Engineer: The target is a bacterial DUF4375 domain-containing protein.

Target sequence: MITESTIERVLARLESGRDDFAVEIQDFAEAQPFLMSYLTNEETEAFTEEEREFLLFGALVIYQSVTDQLVEPGVADVAQISAAEEANYVILQGTKGNFRDRLTPFFEQSPQEDLLAFVEDMLVADEEDAITKEGREPLFVTLKTVVDVLT

Starting binder: HRDIIKLILSVVKELREFLKELEEDGPDDESLLEDLRDFFEDIFERYDDYDREDMQVVATIIAILFGEDFPDFDPDDLMDVLDEILEEAQ

In silico complex, binder last:
């Protein structure tokens, strides 16, 4: 299980240096080309520009938290990504209520509670309203899919 | 760090739109490299306020994503085009 302290260490490192940040994105894309494609594909055009930026940043934090605490994950292929996303939408479709209520089954079914809490906090702790209310569930499912294929 | 994410996402979006138009027209391999050169020359001209190191990251990411969509294409040909454009932008 990826810990909150690992996530916080990764966040502090990423937000401290701009030049290192570009290299970190390149390293992610080289290590996980199909995830990079998934996060930038035509279907992400349904998100706002700010939501797409949060999506890529969130994925980078997840990837680096896994490599920092565990081992380098294998390359997630298109079939693995697609299957994980489908499973997550099946879970979401069975939920009702507000955003936090709809996340309960995801937390119950995953051992990665700290990573999921990070994703939830990122989507609700928005000082400038960069994340739309309509975008919260799809953004959570997308980042949950990243968690699933990397852990 | 948000500026580089925004750059990457903008250029990748434009690349995907460009490639979609090429697939509809059905270009051959020689025309594809020429069209890609024109595309990237336009991109690097429009984003000329980013430094070379950032544009090298963008070029590398583009090559990775392009290789996924065009696996039979020689990636060395694409990297040669991108390297030439980056040198001209100096």
């Amino acid at each position: 299980m990826i810990t909150e302290s690992t996530i916080e260490r990764v966040l502090a490192r990423l937000e401290s240096g701009r030049d290192d940040f570009a290299v970190e994105i390149q390293d992610f894309a080289e290590a996980q080309p199909f995830l990079m494609s998934y996060l930038t594909n035509e279907e992400t055009e349904a998100f706002t520009e700010e939501e797409r930026e949060f999506l890529l940043f969130g994925a980078l934090v997840i990837y680096q938290s896994v490599t920092d605490q565990l081992v380098e994950p294998g390359v997630a292929d298109v079939a693995q990504i697609s299957a994980a996303e489908e499973a997550n939408y099946v879970i979401l479709q069975g939920t009702k209520g507000n955003f936090r209520d709809r996340l309960t089954p995801f937390f119950e079914q995953s051992p990665q509670e700290d990573l999921l809490a990070f994703v939830e906090d990122m989507l609700v702790a928005d000082e400038e309203d960069a994340i739309t209310k309509e975008g919260r569930e799809p953004l959570f499912v997308t980042l949950k899919t990243v968690v699933d294929v990397l852990t | 760090h948000r500026d580089i994410i925004k750059l990457i996402l903008s250029v990748v979006k434009e690349l995907r739109e460009f490639l979609k138009e090429l697939e509809e027209d059905g270009p051959d391999d020689e025309s594809l490299l020429e069209d890609l050169r024109d595309f990237f020359e336009d991109i690097f001209e429009r984003y000329d306020d980013y430094d070379r190191e950032d544009m090298q990251v963008v070029a590398t990411i583009i090559a990775i994503l392009f290789g996924e969509d065009f696996p039979d294409f020689d990636p060395d040909d694409l990297m040669d085009v991108l390297d030439e454009i980056l040198e001209e932008a100096q």

All structures and effects on binding here are computed predictions, not laboratory measurements.

Is mutating the binder with I5A, L9M, S10K and E68Y favourable for binding?

Analyst: No, it is predicted to be unfavourable. In the binder's first helix, I5 rests against the target's F21, I25, E53, L56 and F57, whereas alanine reaches only E53. That lost hydrophobic packing may outweigh K10's new salt bridge to target E49, though no mutation is tested alone. The starting binder remains our template.

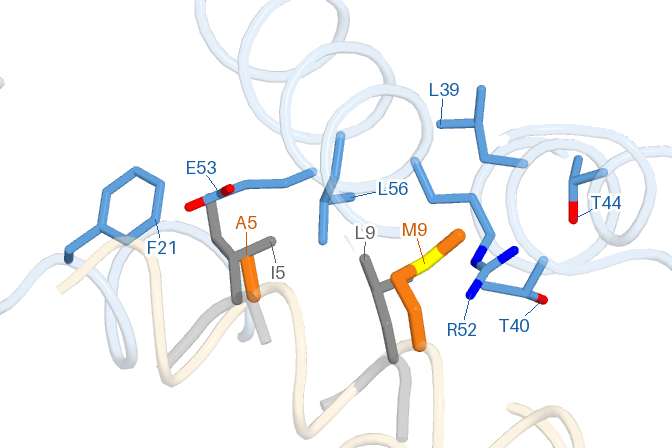
I5A and L9M near target F21, T40, R52, E53 and L56, with old side chains gray, new ones orange and target residues blue. In every panel, a dashed line is a polar contact in that particular model; the text counts only contacts that most of the models share.

Engineer: Does the I8L, E68F variant outperform the template?

Analyst: No, their predicted binding is alike, so neither mutation is kept. Leucine gives up I8's contact with target I25 and only grazes L56. In the binder's third helix, F68 still covers target P33 and F34, and packing against S37 replaces a hydrogen bond.

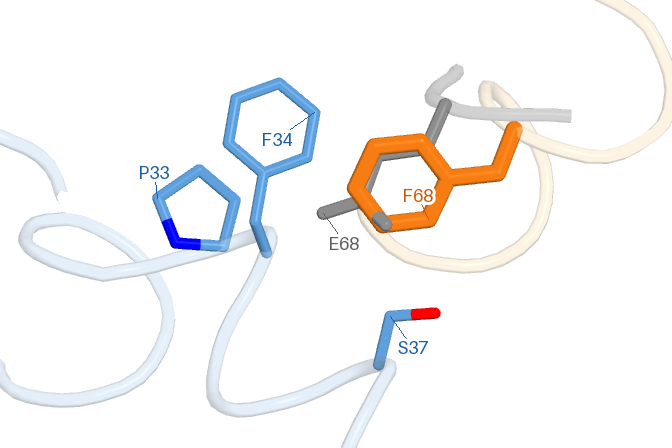
E68F beside target P33, F34 and S37.

Engineer: Tell me whether I8N with E68R raises, lowers or preserves binding.

Analyst: It lowers predicted binding sharply, and no reliable bound arrangement emerges. Asparagine puts a polar group where isoleucine met target I25, and arginine brings a positive charge toward target P33 and F34. Either could be responsible.

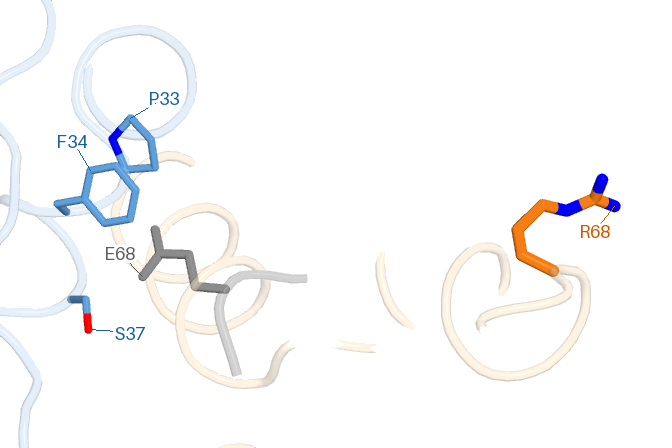
E68R overlaid on the template's pose, near target P33, F34 and S37.

Engineer: What's the binding outcome of E30Q with V57T?

Analyst: No meaningful shift is predicted, so the template stands. Binder position 30 lies in a loop with no stable target contact either way. In the third helix, threonine keeps V57's contact with target A22 but loses Q26, apparently at little cost.

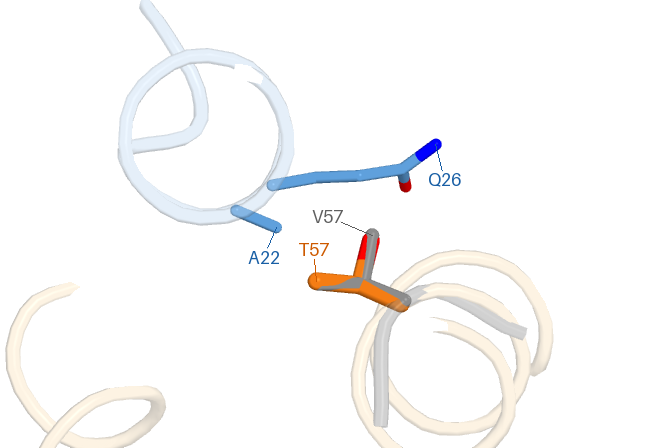
V57T beside target A22 and Q26.

Engineer: Do K6R and E68V do anything to binding at all?

Analyst: Yes, they strengthen it in the prediction, and both enter the template. K6 simply lay against target E53, while arginine adds a salt bridge. V68 loses glutamate's hydrogen bond to target S37 but stays on P33 and F34, a nonpolar patch that plausibly suits it better. Either mutation may supply the gain.

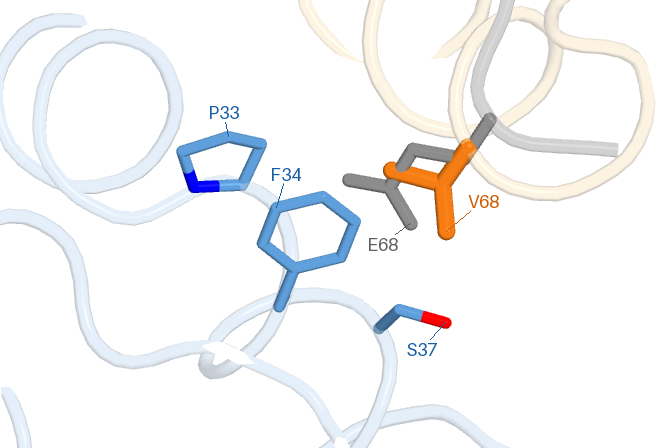
E68V beside target P33, F34 and S37.

Engineer: Do H1F, I8W, D51Q and I64L weaken or strengthen binding?

Analyst: They weaken predicted binding severely, leaving the binder's placement uncertain. Tryptophan may be too bulky for I8's spot against target I25. However, H1 touched target F21 and I64 met target A29, E30 and P33, so those replacements could also matter. The binder's loop residue D51 had no regular partner.

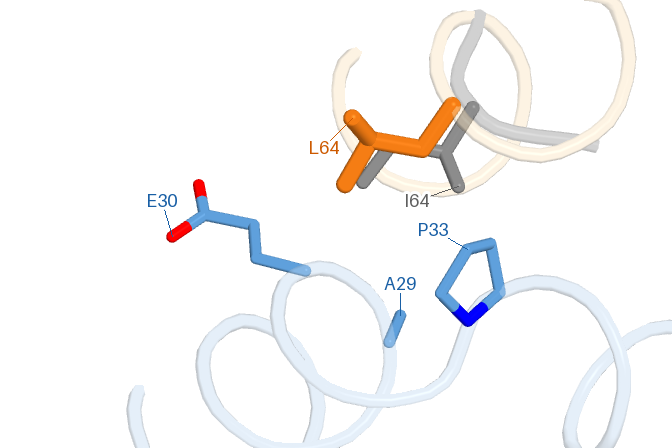
I64L beside target A29, E30 and P33.

Engineer: Is H1S with K20R a favourable change?

Analyst: Yes, it is predicted to be favourable, and both are carried forward. On the first helix, R20 keeps lysine's salt bridge to target E42 and adds another to E45, perhaps because its broad charged tip can span these acids. Serine only brushes target D19, D20 and F21, and its share of the gain is unclear.

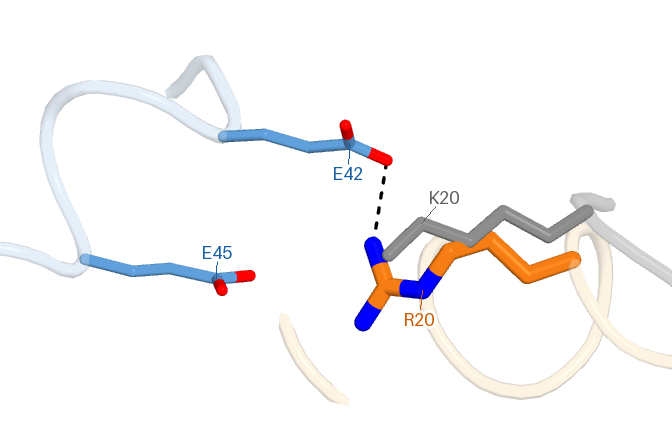
K20R beside target E42 and E45.

Engineer: Does the L9M, R16I variant outperform this template?

Analyst: No, it is predicted to underperform. M9 keeps leucine's contact with target R52 but trades E53 for T40. I16 lies against target N41 and E42, and its side chain cannot make arginine's hydrogen bond to the T40 backbone. Either change in the first helix could contribute.

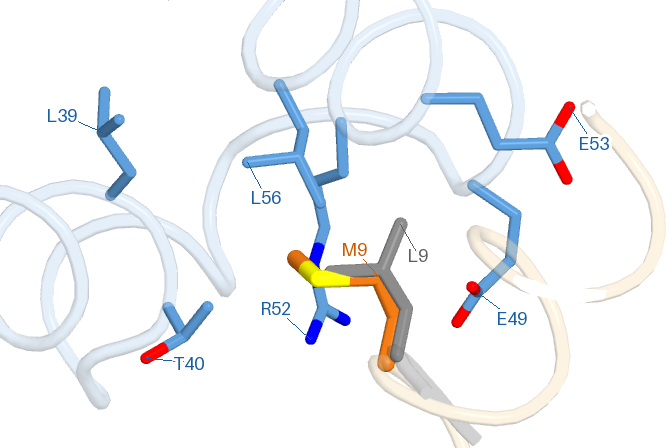
L9M among target T40, R52, E53 and L56.

Engineer: Does I8A with R20H raise, lower or preserve binding?

Analyst: It lowers predicted binding greatly. Alanine loses I8's hold on target I25, while histidine loses the salt bridges to target E42 and E45 and scarcely reaches E42. The shorter side chains probably cost both hydrophobic packing and charge pairing.

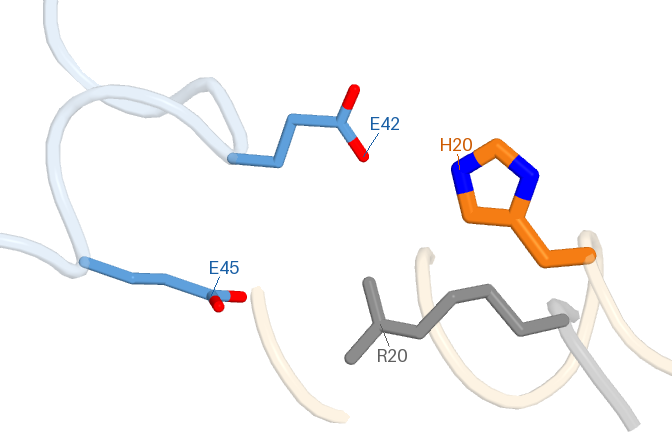
R20H beside target E42 and E45.

Engineer: What's the outcome of V57E, I61Y, I64W and L65Y?

Analyst: A large predicted reduction in binding, with no dependable pose. The original residues form the third helix's nonpolar face, covering a target stretch that includes A22, I25, A29, P33 and M36. Large aromatic rings and a new charge may not fit between these helices.

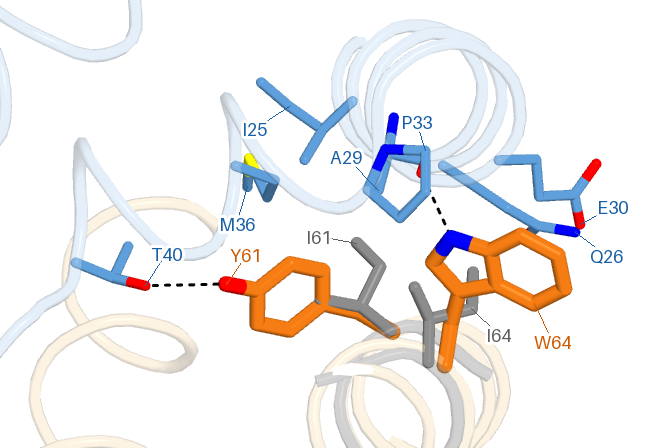
I61Y and I64W near target I25, Q26, A29, P33 and M36.

Engineer: Do D3E, S31E, E34D and I64V affect binding at all?

Analyst: Not really, they are predicted to be neutral and are not adopted. Binder positions 3, 31 and 34 make no lasting target contact before or after. V64 meets target A29, E30 and P33 just as isoleucine does, suggesting that a slightly smaller branched residue suffices.

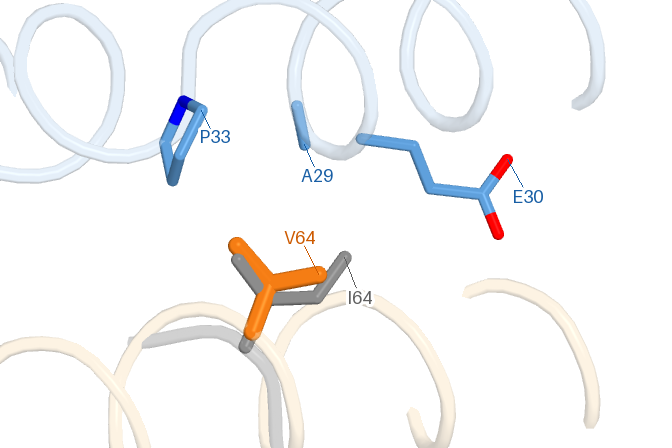
I64V beside target A29, E30 and P33.

Engineer: Do R6E, I8V, L9R and L65I weaken or strengthen binding?

Analyst: They weaken it greatly in the prediction, and the new contacts cannot be trusted. E6 would face target E53, arginine's former partner, and R9 would sit by target R52, so charge repulsion is plausible. The subtler mutations at binder positions 8 and 65 could also disturb packing on target I25 and M36.

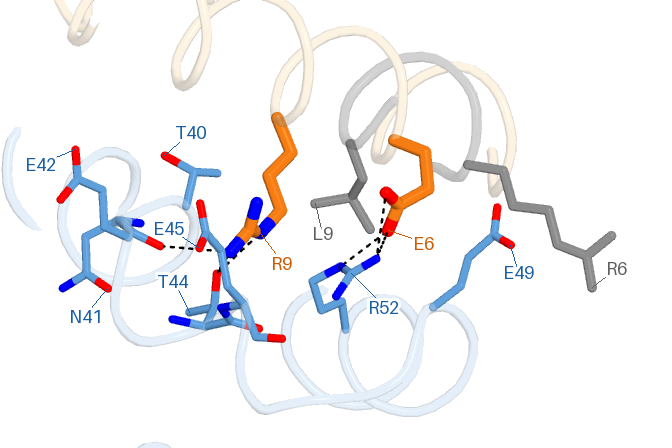
L9R and R6E with target T40, E45, E49 and R52.

Engineer: Is S10A with T60N favourable for binding?

Analyst: It is predicted to be neither favourable nor harmful, so the template is unchanged. Alanine loses only serine's faint touch on target E49. In the third helix, N60 keeps threonine's contact with target Q26 and adds a hydrogen bond, which may merely replace one with water.

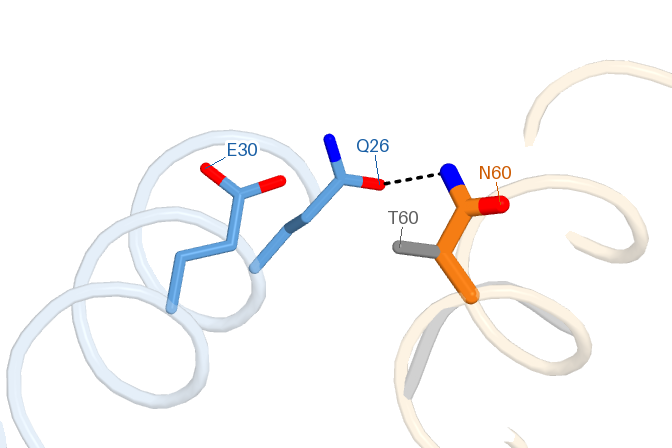
T60N beside target Q26 and E30.

Engineer: Does the R6K, R16Y variant outperform the template?

Analyst: No, they are expected to bind alike, and the template stays. K6 loses the salt bridge to target E53, and Y16 exchanges the hydrogen bond to target T40 for packing against N41 and E42. Either those bonds matter little, or new packing, including binder V12 on target T40, compensates.

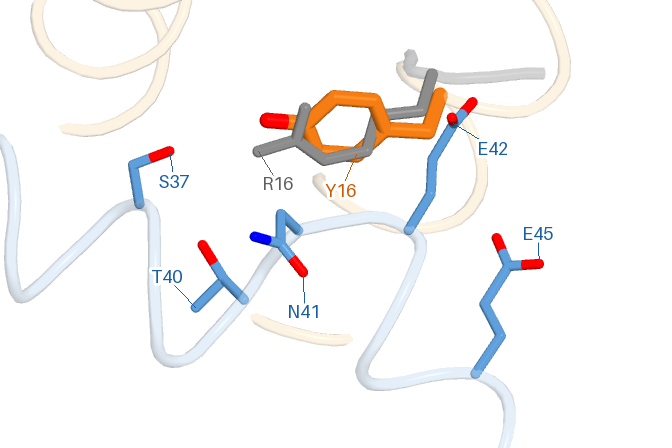
R16Y near target T40, N41 and E42.

Engineer: Tell me whether R20K with L65E raises, lowers or preserves binding.

Analyst: It lowers predicted binding. K20 keeps the salt bridge to target E42 but loses E45. E65 still lies against target M36 and S37, but placing a charge beside methionine, where leucine sat, probably carries a penalty for shedding water.

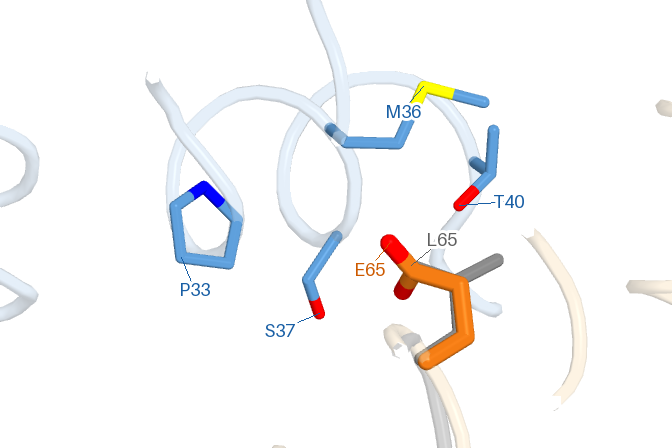
L65E near target P33, M36, S37 and T40.

Engineer: What's the binding outcome of I5E with D54P?

Analyst: A steep predicted reduction, with no convincing docked arrangement. Glutamate would bring a charge into I5's hydrophobic site on target F21, I25, L56 and F57, beside the acidic E53. Proline removes a like-charge pairing between binder D54 and target D20, but may distort the third helix.

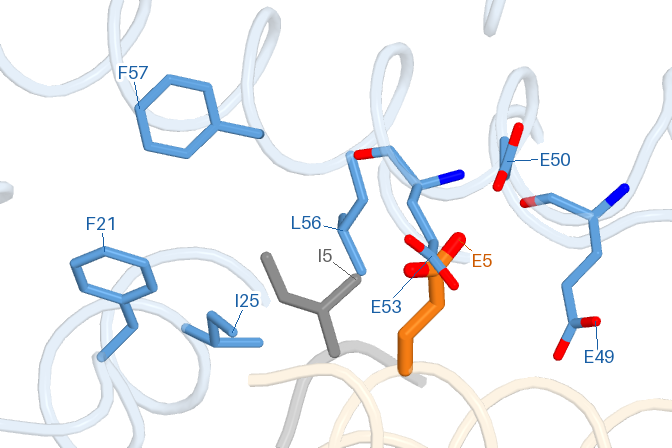
I5E overlaid on the template's pose, among target F21, I25, E53, L56 and F57.

Engineer: Do R2M, V12A, R16N and E23K do anything to binding?

Analyst: Yes, they strengthen predicted binding, and all join the template. R2 hardly reached target F21, whereas methionine settles on E53 and F57, probably extending the hydrophobic contact around binder I5. A12 sits against target T40, which valine only skimmed. N16 retains the hydrogen bond to that residue's backbone, contacts target N41 and E42, and hydrogen-bonds to E45, although binder R20 loses its bridge there. Binder position 23 has no steady target partner either way. The credit belongs to the set.

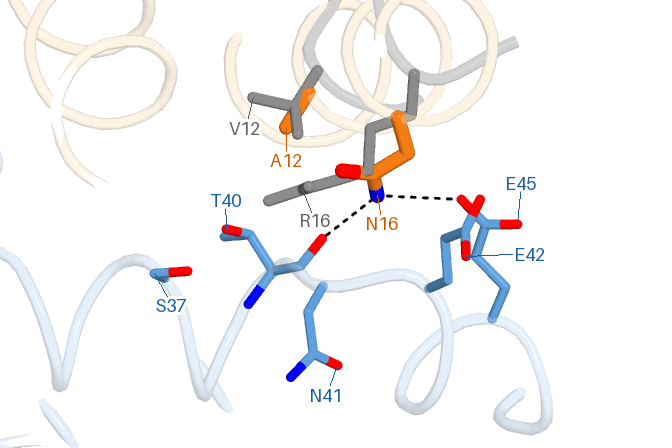
R16N and V12A near target T40, N41, E42 and E45.

Engineer: Which design is best overall?

Analyst: That template, which is predicted to bind far better than the start. It carries H1S, R2M, K6R, V12A, R16N, K20R, E23K and E68V.

Final binder: SMDIIRLILSVAKELNEFLRELKEDGPDDESLLEDLRDFFEDIFERYDDYDREDMQVVATIIAILFGVDFPDFDPDDLMDVLDEILEEAQ

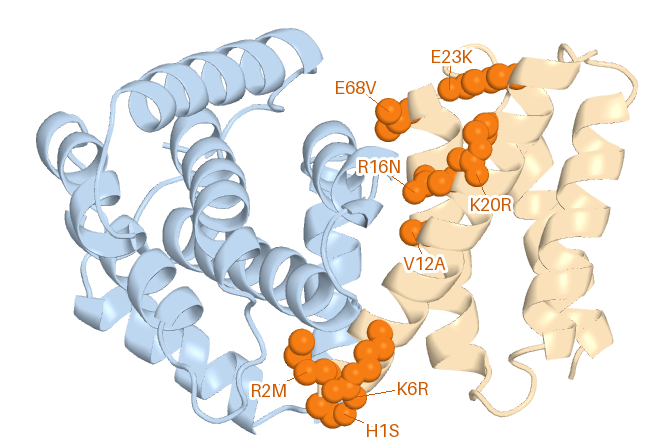
The final complex, with the target pale blue, the binder pale orange and side chains that differ from the start as orange spheres.

Engineer: What does this target want from a binder?

Analyst: The predictions favour moderately sized nonpolar side chains along the first and third helices. Binder M2, I4, I5, I8 and L9 cover the target surface around F21, I25, L56 and F57. Binder V57, I61, I64, L65 and V68 follow the target from A22 to S37.

Around that core, they favour arginine at binder positions 6 and 20, facing target E53 and E42, though lysine at 6 can be tolerated. A small residue at binder position 12 and a hydrogen-bonding one at 16 appear to suit the target's T40 to E45 stretch.

Because the mutations come in groups, the cautions are inferences. The predictions argue against shrinking binder I5 or I8 or making them polar, crowding the core with large aromatics, burying acids at binder position 57 or 65, and setting like charges opposite target R52 and E53.